Changing a minibinder against a haemophore haem-binding domain

The target is a haemophore haem-binding domain-containing protein from Actinomycetes, or possibly one domain of it.

Target sequence: MTRTTLVSALGGLVAATIAMAPGASAQPDPCSPDAIRGTVDSATSQAQGYLDTHPGADQAVTAAKGQPRPVAEANLRGYFTANPQEYYDLRGILAPIGDTQRQCNVTVLPPELASAYDTFMAG

Starting binder, the first reference: NNHFLSAKMSPGQFALLYNMLGPAVEDEMERQGLGYADFDFDKYFAEREASLKDFLGENYDEMVAEFKKPKAAAAQ

Predicted structure:
């Protein structure tokens, strides 16, 4: 009994066809909702820790909260101009939020925060 | 849990985000020609609640309340 070898084409291609199915959710995805949320949580946690260990910056942002906006802006600008390392440290801490938005083509920051974030990051 | 911020902010971080939101709120006040005493903060934040609460999580209500507090008059 001679069996045709046409079965070999079936076996090899079936596995490849199944592997083409989208939604291989087991693969790491830096743009999954959980990964993005982890990035935001990490950045905001680091910003919290930074202010906790840098009383000058912490005091500056806290005082600005109670001030009229023109006064607050002038005082915050003055502080980070006089303390450029702290500005760059916070910029680096917050950068992953913007990076993940661009890399994943998603909106994380609401419009009200996005404008201020972009201004802060531009420098 | 479904929010980007999963924990309560420290006082300093809260103040940072308050100062970042301030310009947008005050731009809308200026567009309406209203000062702090006449501006409808509840309406402003309710219209934007989905996006702001999605980001701020449990900090949202406190943030709205902080904007509603009386502010010192602008001093020169």
């Amino acid at each position: 009994m001679t069996r045709t070898t046409l079965v070999s084409a079936l076996g090899g291609l079936v596995a490849a066809t199944i592997a083409m199915a989208p939604g291989a959710s087991a693969q790491p995805d830096p743009c999954s909702p959980d990964a993005i949320r982890g990035t935001v949580d990490s950045a905001t946690s680091q910003a919290q820790g930074y202010l906790d260990t840098h009383p000058g910056a912490d005091q500056a942002v806290t005082a600005a909260k109670g001030q009229p906006r023109p006064v607050a802006e002038a005082n915050l600008r003055g502080y980070f101009t006089a303390n450029p390392q702290e500005y760059y440290d916070l910029r680096g801490i917050l950068a992953p939020i913007g990076d993940t938005q661009r890399q994943c083509n998603v909106t994380v920051l609401p419009p009200e925060l996005a404008s201020a974030y972009d201004t802060f990051m531009a420098g | 849990n479904n929010h980007f911020l999963s924990a309560k902010m420290s006082p300093g971080q809260f103040a940072l985000l308050y100062n970042m939101l301030g310009p947008a709120v005050e731009d809308e006040m200026e567009r309406q020609g209203l000062g702090y005493a006449d501006f409808d903060f509840d309406k402003y934040f309710a219209e934007r609640e989905a996006s702001l609460k999605d980001f701020l999580g449990e900090n949202y209500d406190e943030m709205v309340a902080e904007f509603k507090k009386p502010k010192a008059a602008a001093a020169q």

Every structure and binding effect described here is predicted, and none has been measured.

What does A73→Q, in the binder's third helix, do to binding? Predicted affinity stays about the same, and the reference is kept. Alanine and glutamine both only graze target P68. Elsewhere, target R69 trades a hydrogen bond with binder N19 for a salt bridge with binder D27.

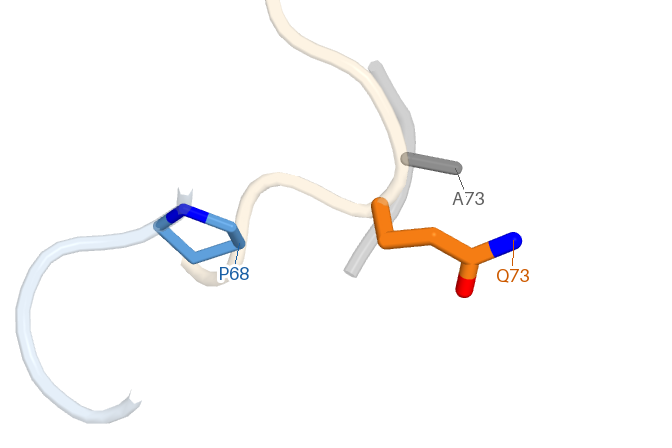
A73→Q beside target P68, with the old side chain in gray, the new one in orange and the target's residues in blue. Only one of the repeated predictions is pictured each time, with dashes for its possible hydrogen bonds; the text counts only contacts that most of the models share.

How does a mutant with S10→N in the opening loop and E66→Y in the third helix fare? It is expected to be a weaker binder. Serine rests against target Q48, whereas asparagine finds no lasting partner. Glutamate forms a salt bridge with target K65, which the uncharged tyrosine only brushes. Either loss could be responsible.

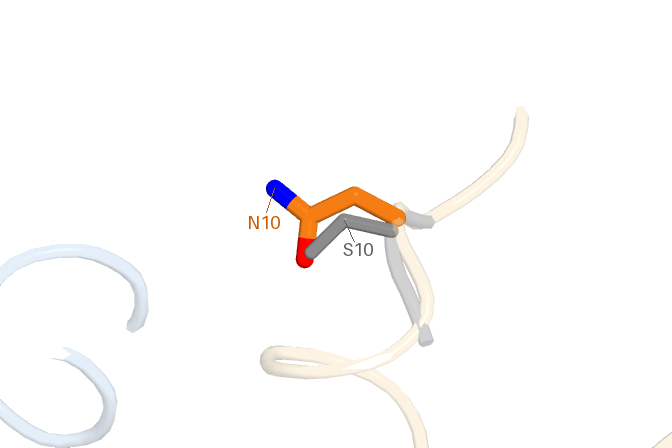
S10→N, with the old binder laid onto the new pose and no target residue near enough to draw.

What follows from F4→Y in the loop together with R48→Y in the second helix? The pair is expected to reduce affinity sharply. In the reference, F4 lies against target R37, V40 and V108, and R48 forms a salt bridge with target E112. The mutant cannot be placed reliably on the target, so its contacts are unknown, though tyrosine cannot supply arginine's positive charge.

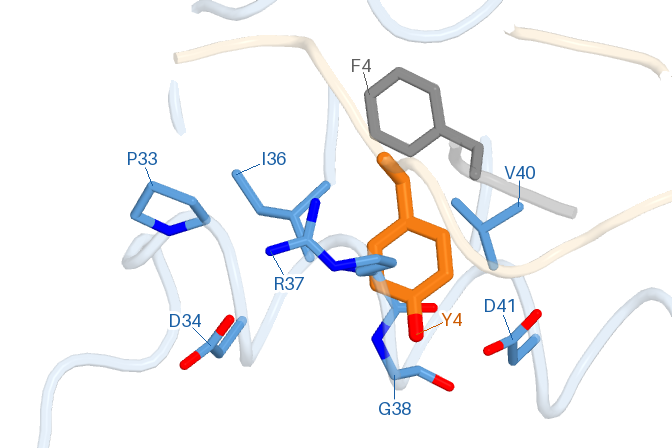
F4→Y laid onto the reference pose, near target I36, R37, V40 and D41.

What if R48→Y is paired instead with Y18→W in the first helix? This mutant also comes out far behind in the prediction. Binder Y18 originally leans on target K65, but the new pose is too uncertain to show what tryptophan does. Suspicion falls on the shared change, R48→Y, although it is not tested alone.

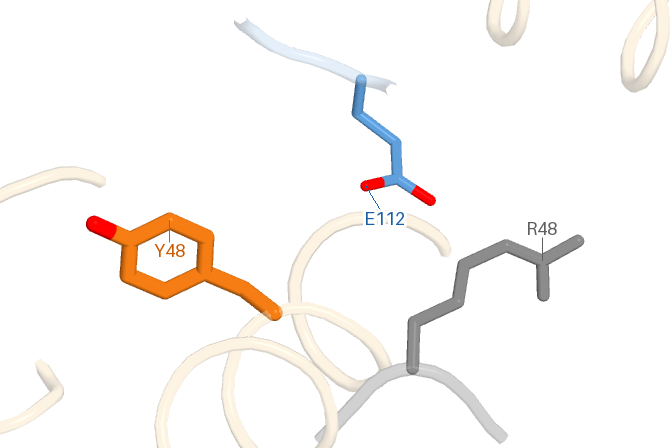
R48→Y laid onto the reference pose, beside target E112.

How do A24→S in the first helix and R48→K affect the binder? A much weaker binder is expected. Both original residues touch target E112, and again no dependable binding arrangement emerges. Lysine keeps the positive charge, so if position 48 is the common cause, arginine's reach and broad hydrogen-bonding tip probably matter too. The serine may add a cost of its own.

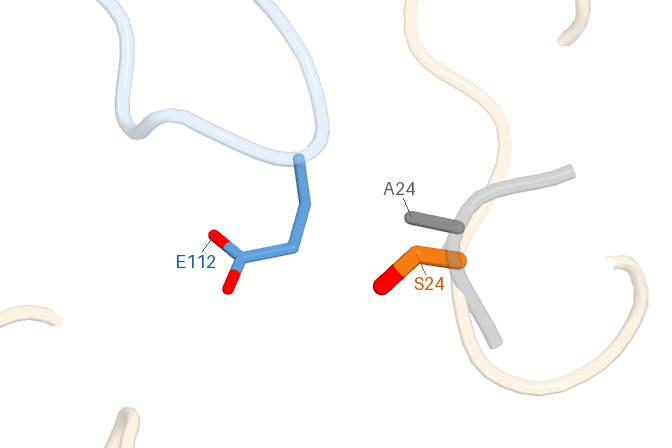
A24→S laid onto the reference pose, next to target E112.

What does E66→V do on its own? It is expected to reduce affinity. Valine still touches target K65 but cannot form glutamate's salt bridge, and new contacts in the binder's loop do not make up the difference. Taken with the earlier tyrosine mutant, this suggests that the negative charge is the useful feature at position 66.

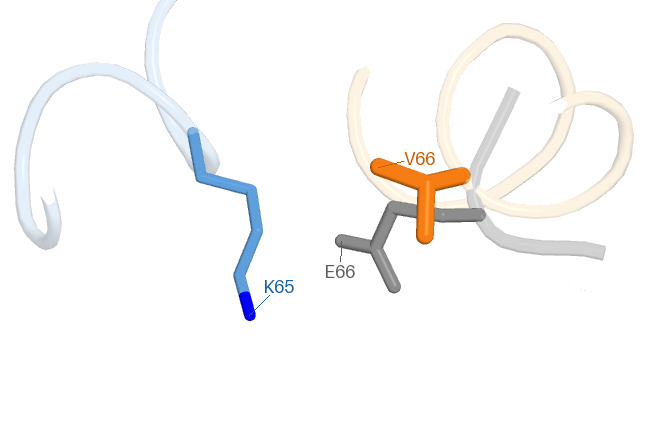
E66→V beside target K65.

Where does Y18→W stand when combined with A72→V in the third helix? It comes out behind in the prediction, so the starting design remains the reference. Tryptophan keeps tyrosine's contact with target K65 and also reaches target R69, while valine gives up alanine's faint touch on target G66 and P68. These contacts do not clearly explain the decline. Tryptophan does permit a defined pose here, which points further toward R48→Y as the source of the earlier collapse.

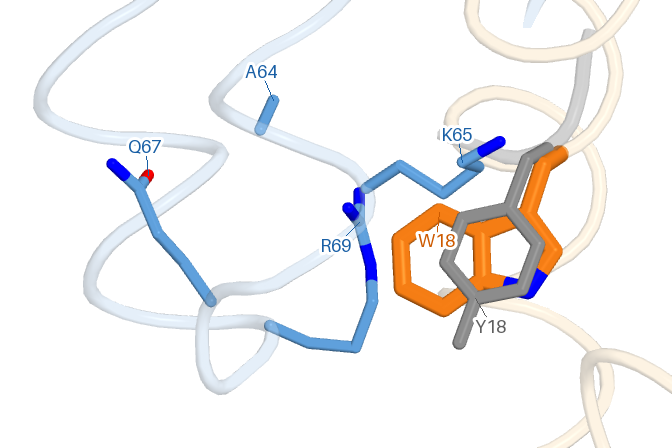
Y18→W among target A64, K65, Q67 and R69.

What is the effect of Q13→L, early in the first helix? It is expected to enhance affinity, and this mutant becomes the reference. Leucine loses glutamine's hydrogen bond to the backbone of target T44 but still sits against target T44 and Q48, and binder S10 gains a backbone hydrogen bond to that Q48. Perhaps holding a long, flexible polar side chain here, partly away from water, costs more than its hydrogen bond returns.

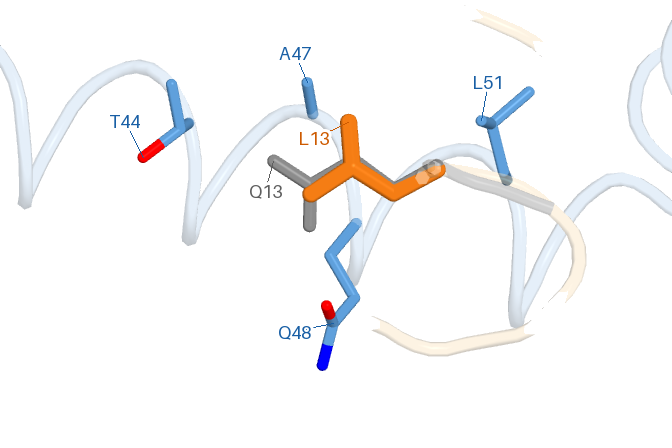
Q13→L facing target T44, A47, Q48 and L51.

How does the binder respond to H3→P in the loop plus L13→K? The mutant is expected to bind more weakly and is set aside. Position 3 only skims target R37 in either form. Lysine keeps leucine's packing and hydrogen-bonds to target T44, but the binder's loop loses its hydrogen bonds from S6 to target D41 and from S10 to target Q48. Proline's rigid backbone or the nearby lysine could be unsettling the loop.

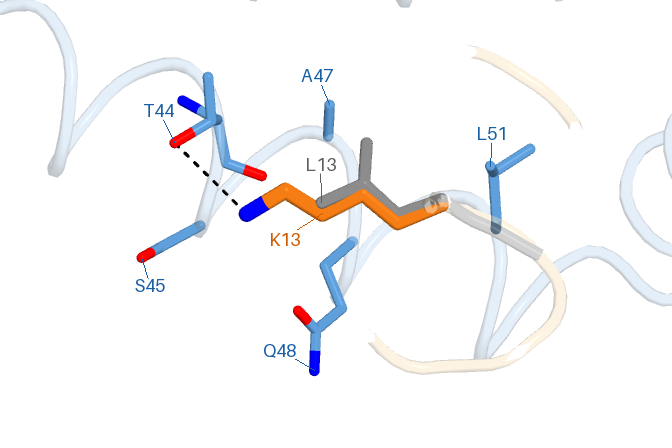
L13→K with target T44, S45, A47, Q48 and L51.

What happens with N19→L in the first helix? The prediction puts it level with the reference, which is retained. Asparagine hydrogen-bonds to the backbone of target V61 and touches target A64 and L76. Leucine instead nestles against target V61, A64 and K65, so nonpolar packing appears to offset the lost bond.

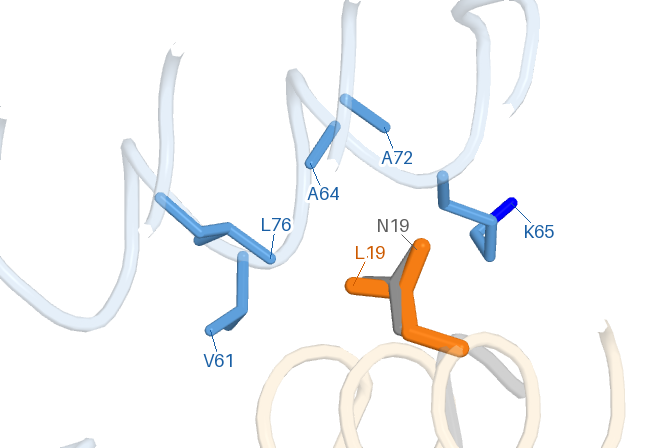
N19→L among target V61, A64, K65, A72 and L76.

What comes of E26→R in the first helix with L52→M in the second? Expected affinity hardly moves, and neither change is kept. Reversing the charge at position 26 replaces a salt bridge to target R69 with one to target E73, plausibly an even trade on a surface offering both charges. Methionine preserves leucine's contact with target P110 and extends to target E112.

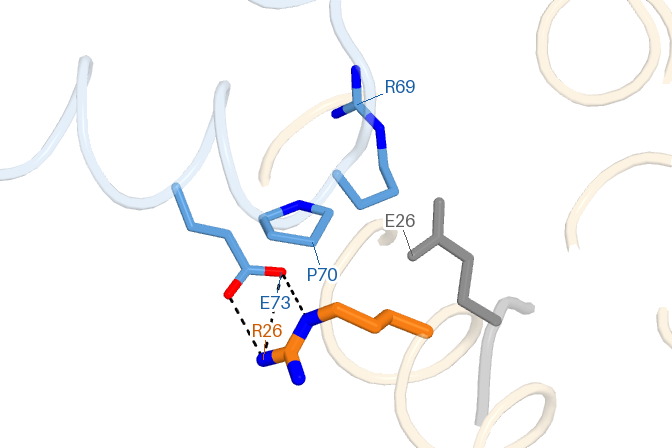
E26→R near target R69, P70 and E73.

How does S6→M in the loop with P70→R in the third helix compare? It comes out ahead in the prediction, and both changes enter the reference. The contacts offer little explanation: methionine loses serine's hydrogen bonds to target D41 without finding a stable partner, and arginine only grazes target K65 and Q67, where proline has no regular contact. Removing proline, which interrupts backbone hydrogen bonding, may steady the helix, but the two changes cannot be judged separately.

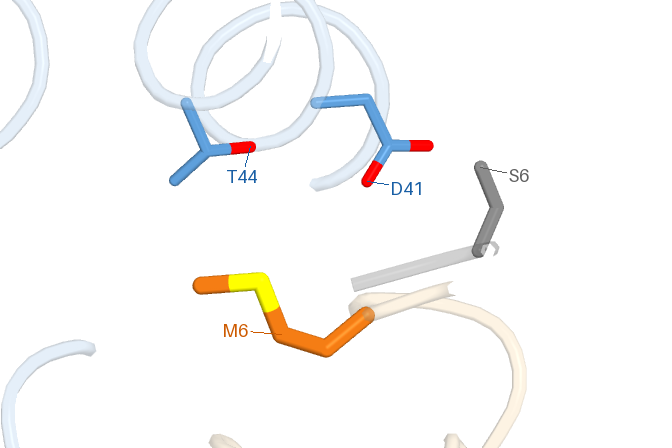
S6→M near target D41 and T44.

What about L5→Q in the loop together with E26→M? These changes are expected to reduce affinity and are dropped. Neither residue at position 5 holds a persistent target contact in this comparison, and methionine lies against target R69 as glutamate does. Losing a negative charge near that arginine might matter, but the earlier mutant with E26→R holds level, so the cause remains unclear.

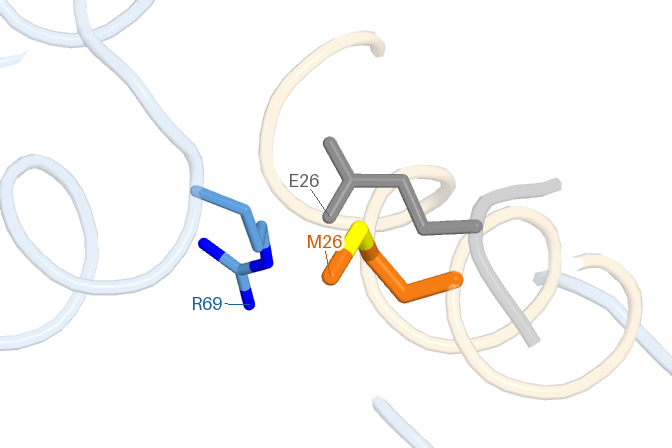
E26→M beside target R69.

What do Y18→F and G22→Q, both in the first helix, do together? The result is expected to be a stronger binder and becomes the reference. Phenylalanine keeps the ring against target K65, suggesting that tyrosine's hydroxyl is dispensable. Glutamine just reaches target Q67, where glycine has no firm contact, and may help chiefly by favoring a helical backbone. Binder M6 also settles against target D41 with a backbone hydrogen bond, and binder M20 regains target L113. The credit belongs to the pair.

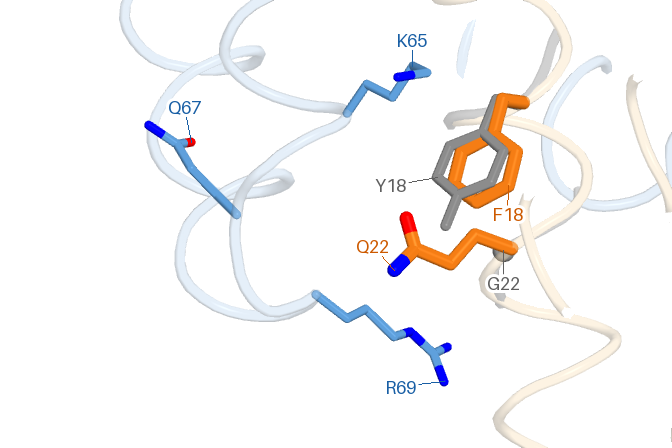
Y18→F and G22→Q with target K65, Q67 and R69.

How does F4→Y behave as a lone change? No real shift in affinity is predicted, and phenylalanine stays. Tyrosine still covers target R37, V40 and V108, though no longer I36, so either ring seems to suit this patch. The reference has changed since F4→Y was paired with R48→Y, but this result again implicates position 48 in that large loss.

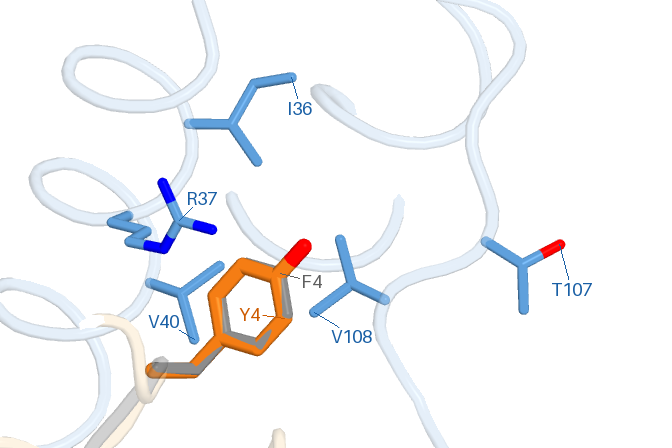
F4→Y among target I36, R37, V40, T107 and V108.

What does the larger side chain of L16→Y do in the first helix? The mutant roughly ties with the reference in the prediction and is not adopted. Leucine touches target L51, whereas tyrosine reaches target L94, exchanging one nonpolar partner for another. Elsewhere, binder L52 gains contact with target E112 while binder M6 lets go of target D41, so gains and losses may cancel.

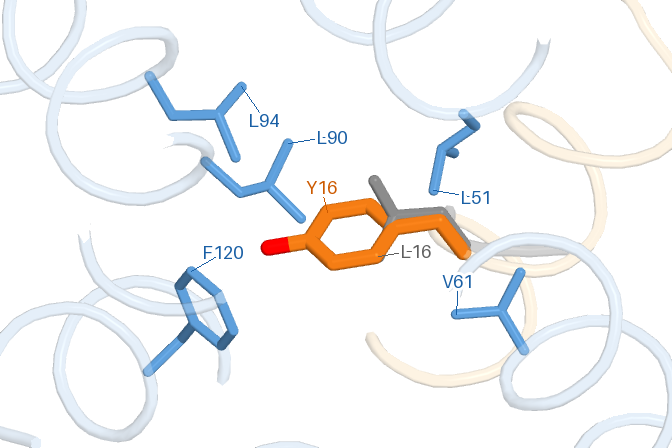
L16→Y among target L51, V61, L90, L94 and F120.

How does S51→G in the second helix with R70→N turn out? Affinity is expected to fall, so the reference stands. Glycine gives up most of serine's contact with target P110 and may loosen the helix. In the reference, R70 now hydrogen-bonds to the backbone of target K65, despite their like charges, while the shorter asparagine hardly reaches that residue. New hydrogen bonds from binder Q22 and E26 to the target backbone apparently do not compensate, and either change could be to blame.

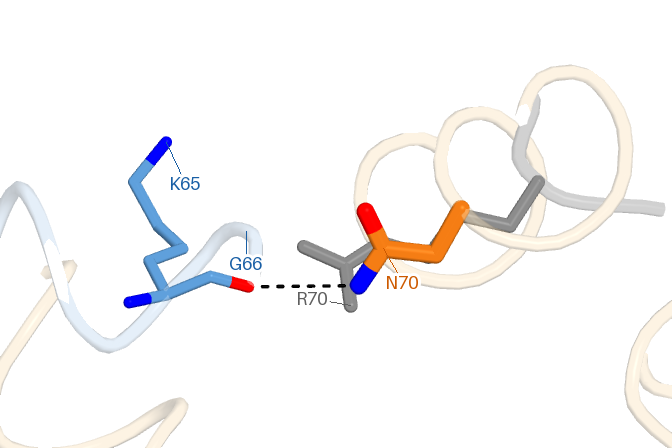
R70→N near target K65 and G66.

What results from L21→Y in the first helix plus E66→L? The prediction places this mutant behind, and neither change is carried forward. Tyrosine retains leucine's contacts with target E112 and L113, while L66 touches target K65 without the salt bridge. The binder's loop also loses contact with target D41 and T44. Tyrosine may contribute, but the decline matches every other mutant that removes the charge at position 66.

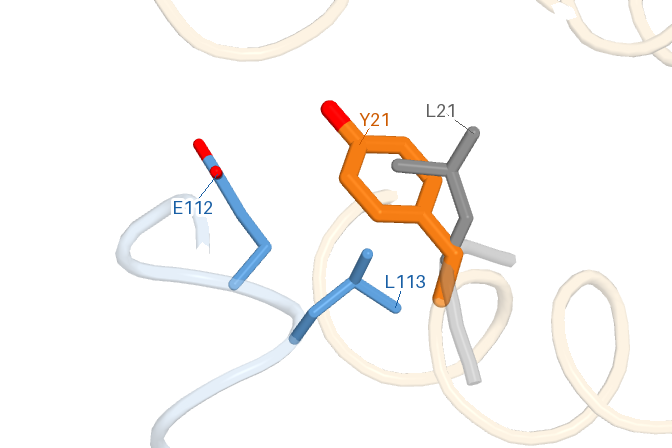
L21→Y beside target E112 and L113.

What does a small polar residue do in L13→S? Binding is expected to be about the same, and leucine is kept. Serine loses the packing against target T44 but stays on target Q48 and adds a hydrogen bond to it. Position 13 therefore does not seem to require a nonpolar side chain. The less favored residues here, glutamine and lysine, are both long and polar, though lysine appears only alongside another change.

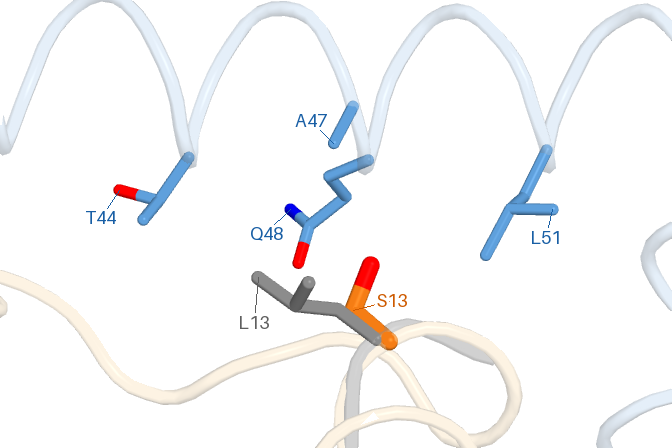
L13→S facing target T44, A47, Q48 and L51.

The best design overall carries S6→M, Q13→L, Y18→F, G22→Q and P70→R. It comes out far ahead of the starting binder in the prediction, with a confidently modelled interface.

Final sequence: NNHFLMAKMSPGLFALLFNMLQPAVEDEMERQGLGYADFDFDKYFAEREASLKDFLGENYDEMVAEFKKRKAAAAQ

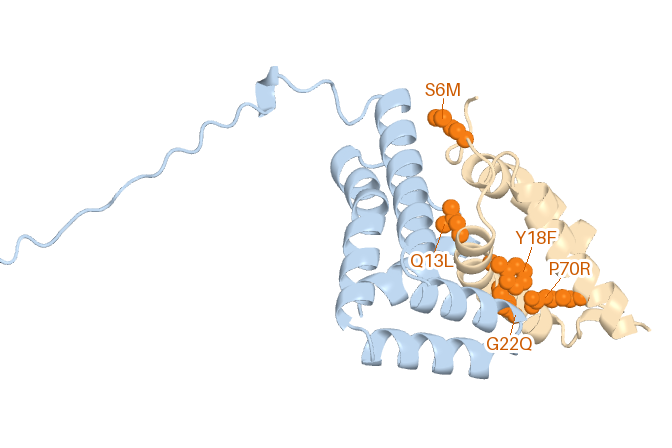
The whole final complex, with the target in pale blue, the binder in pale orange and the side chains that differ from the start as orange spheres.

For this target, the predictions favor broad nonpolar contact supported by specific charge pairs. Binder F4 and F55 cover the patch around target V40 and V108, with F55 extending to target L109, P110 and L113. Along the first helix, binder A15 meets target V61, L16 meets target L51, and M20 and L21 gather around target L113. Tyrosine is tolerated at binder positions 4 and 16, while the roles of A15, M20 and F55 rest on modelled contacts alone.

The favored charges are arginine at binder position 48, facing target E112, and glutamate at 66, facing target K65. That lysine is also flanked by binder F14 and F18, and its backbone accepts a hydrogen bond from binder R70. Binder position 13 does well with leucine or serine, and position 19 accepts asparagine or leucine. Helix-friendly residues at 22 and 70 accompany predicted gains, as do methionine at 6 and phenylalanine at 18, although each arrives as half of a pair.

The predictions argue most strongly against replacing binder R48, since every mutant that does so falls far behind, even with lysine, though always with a second change present. They also disfavor removing the charge of E66. On weaker evidence from paired changes, they discourage tryptophan at 18, lysine at 13, glycine at 51 and asparagine at 70.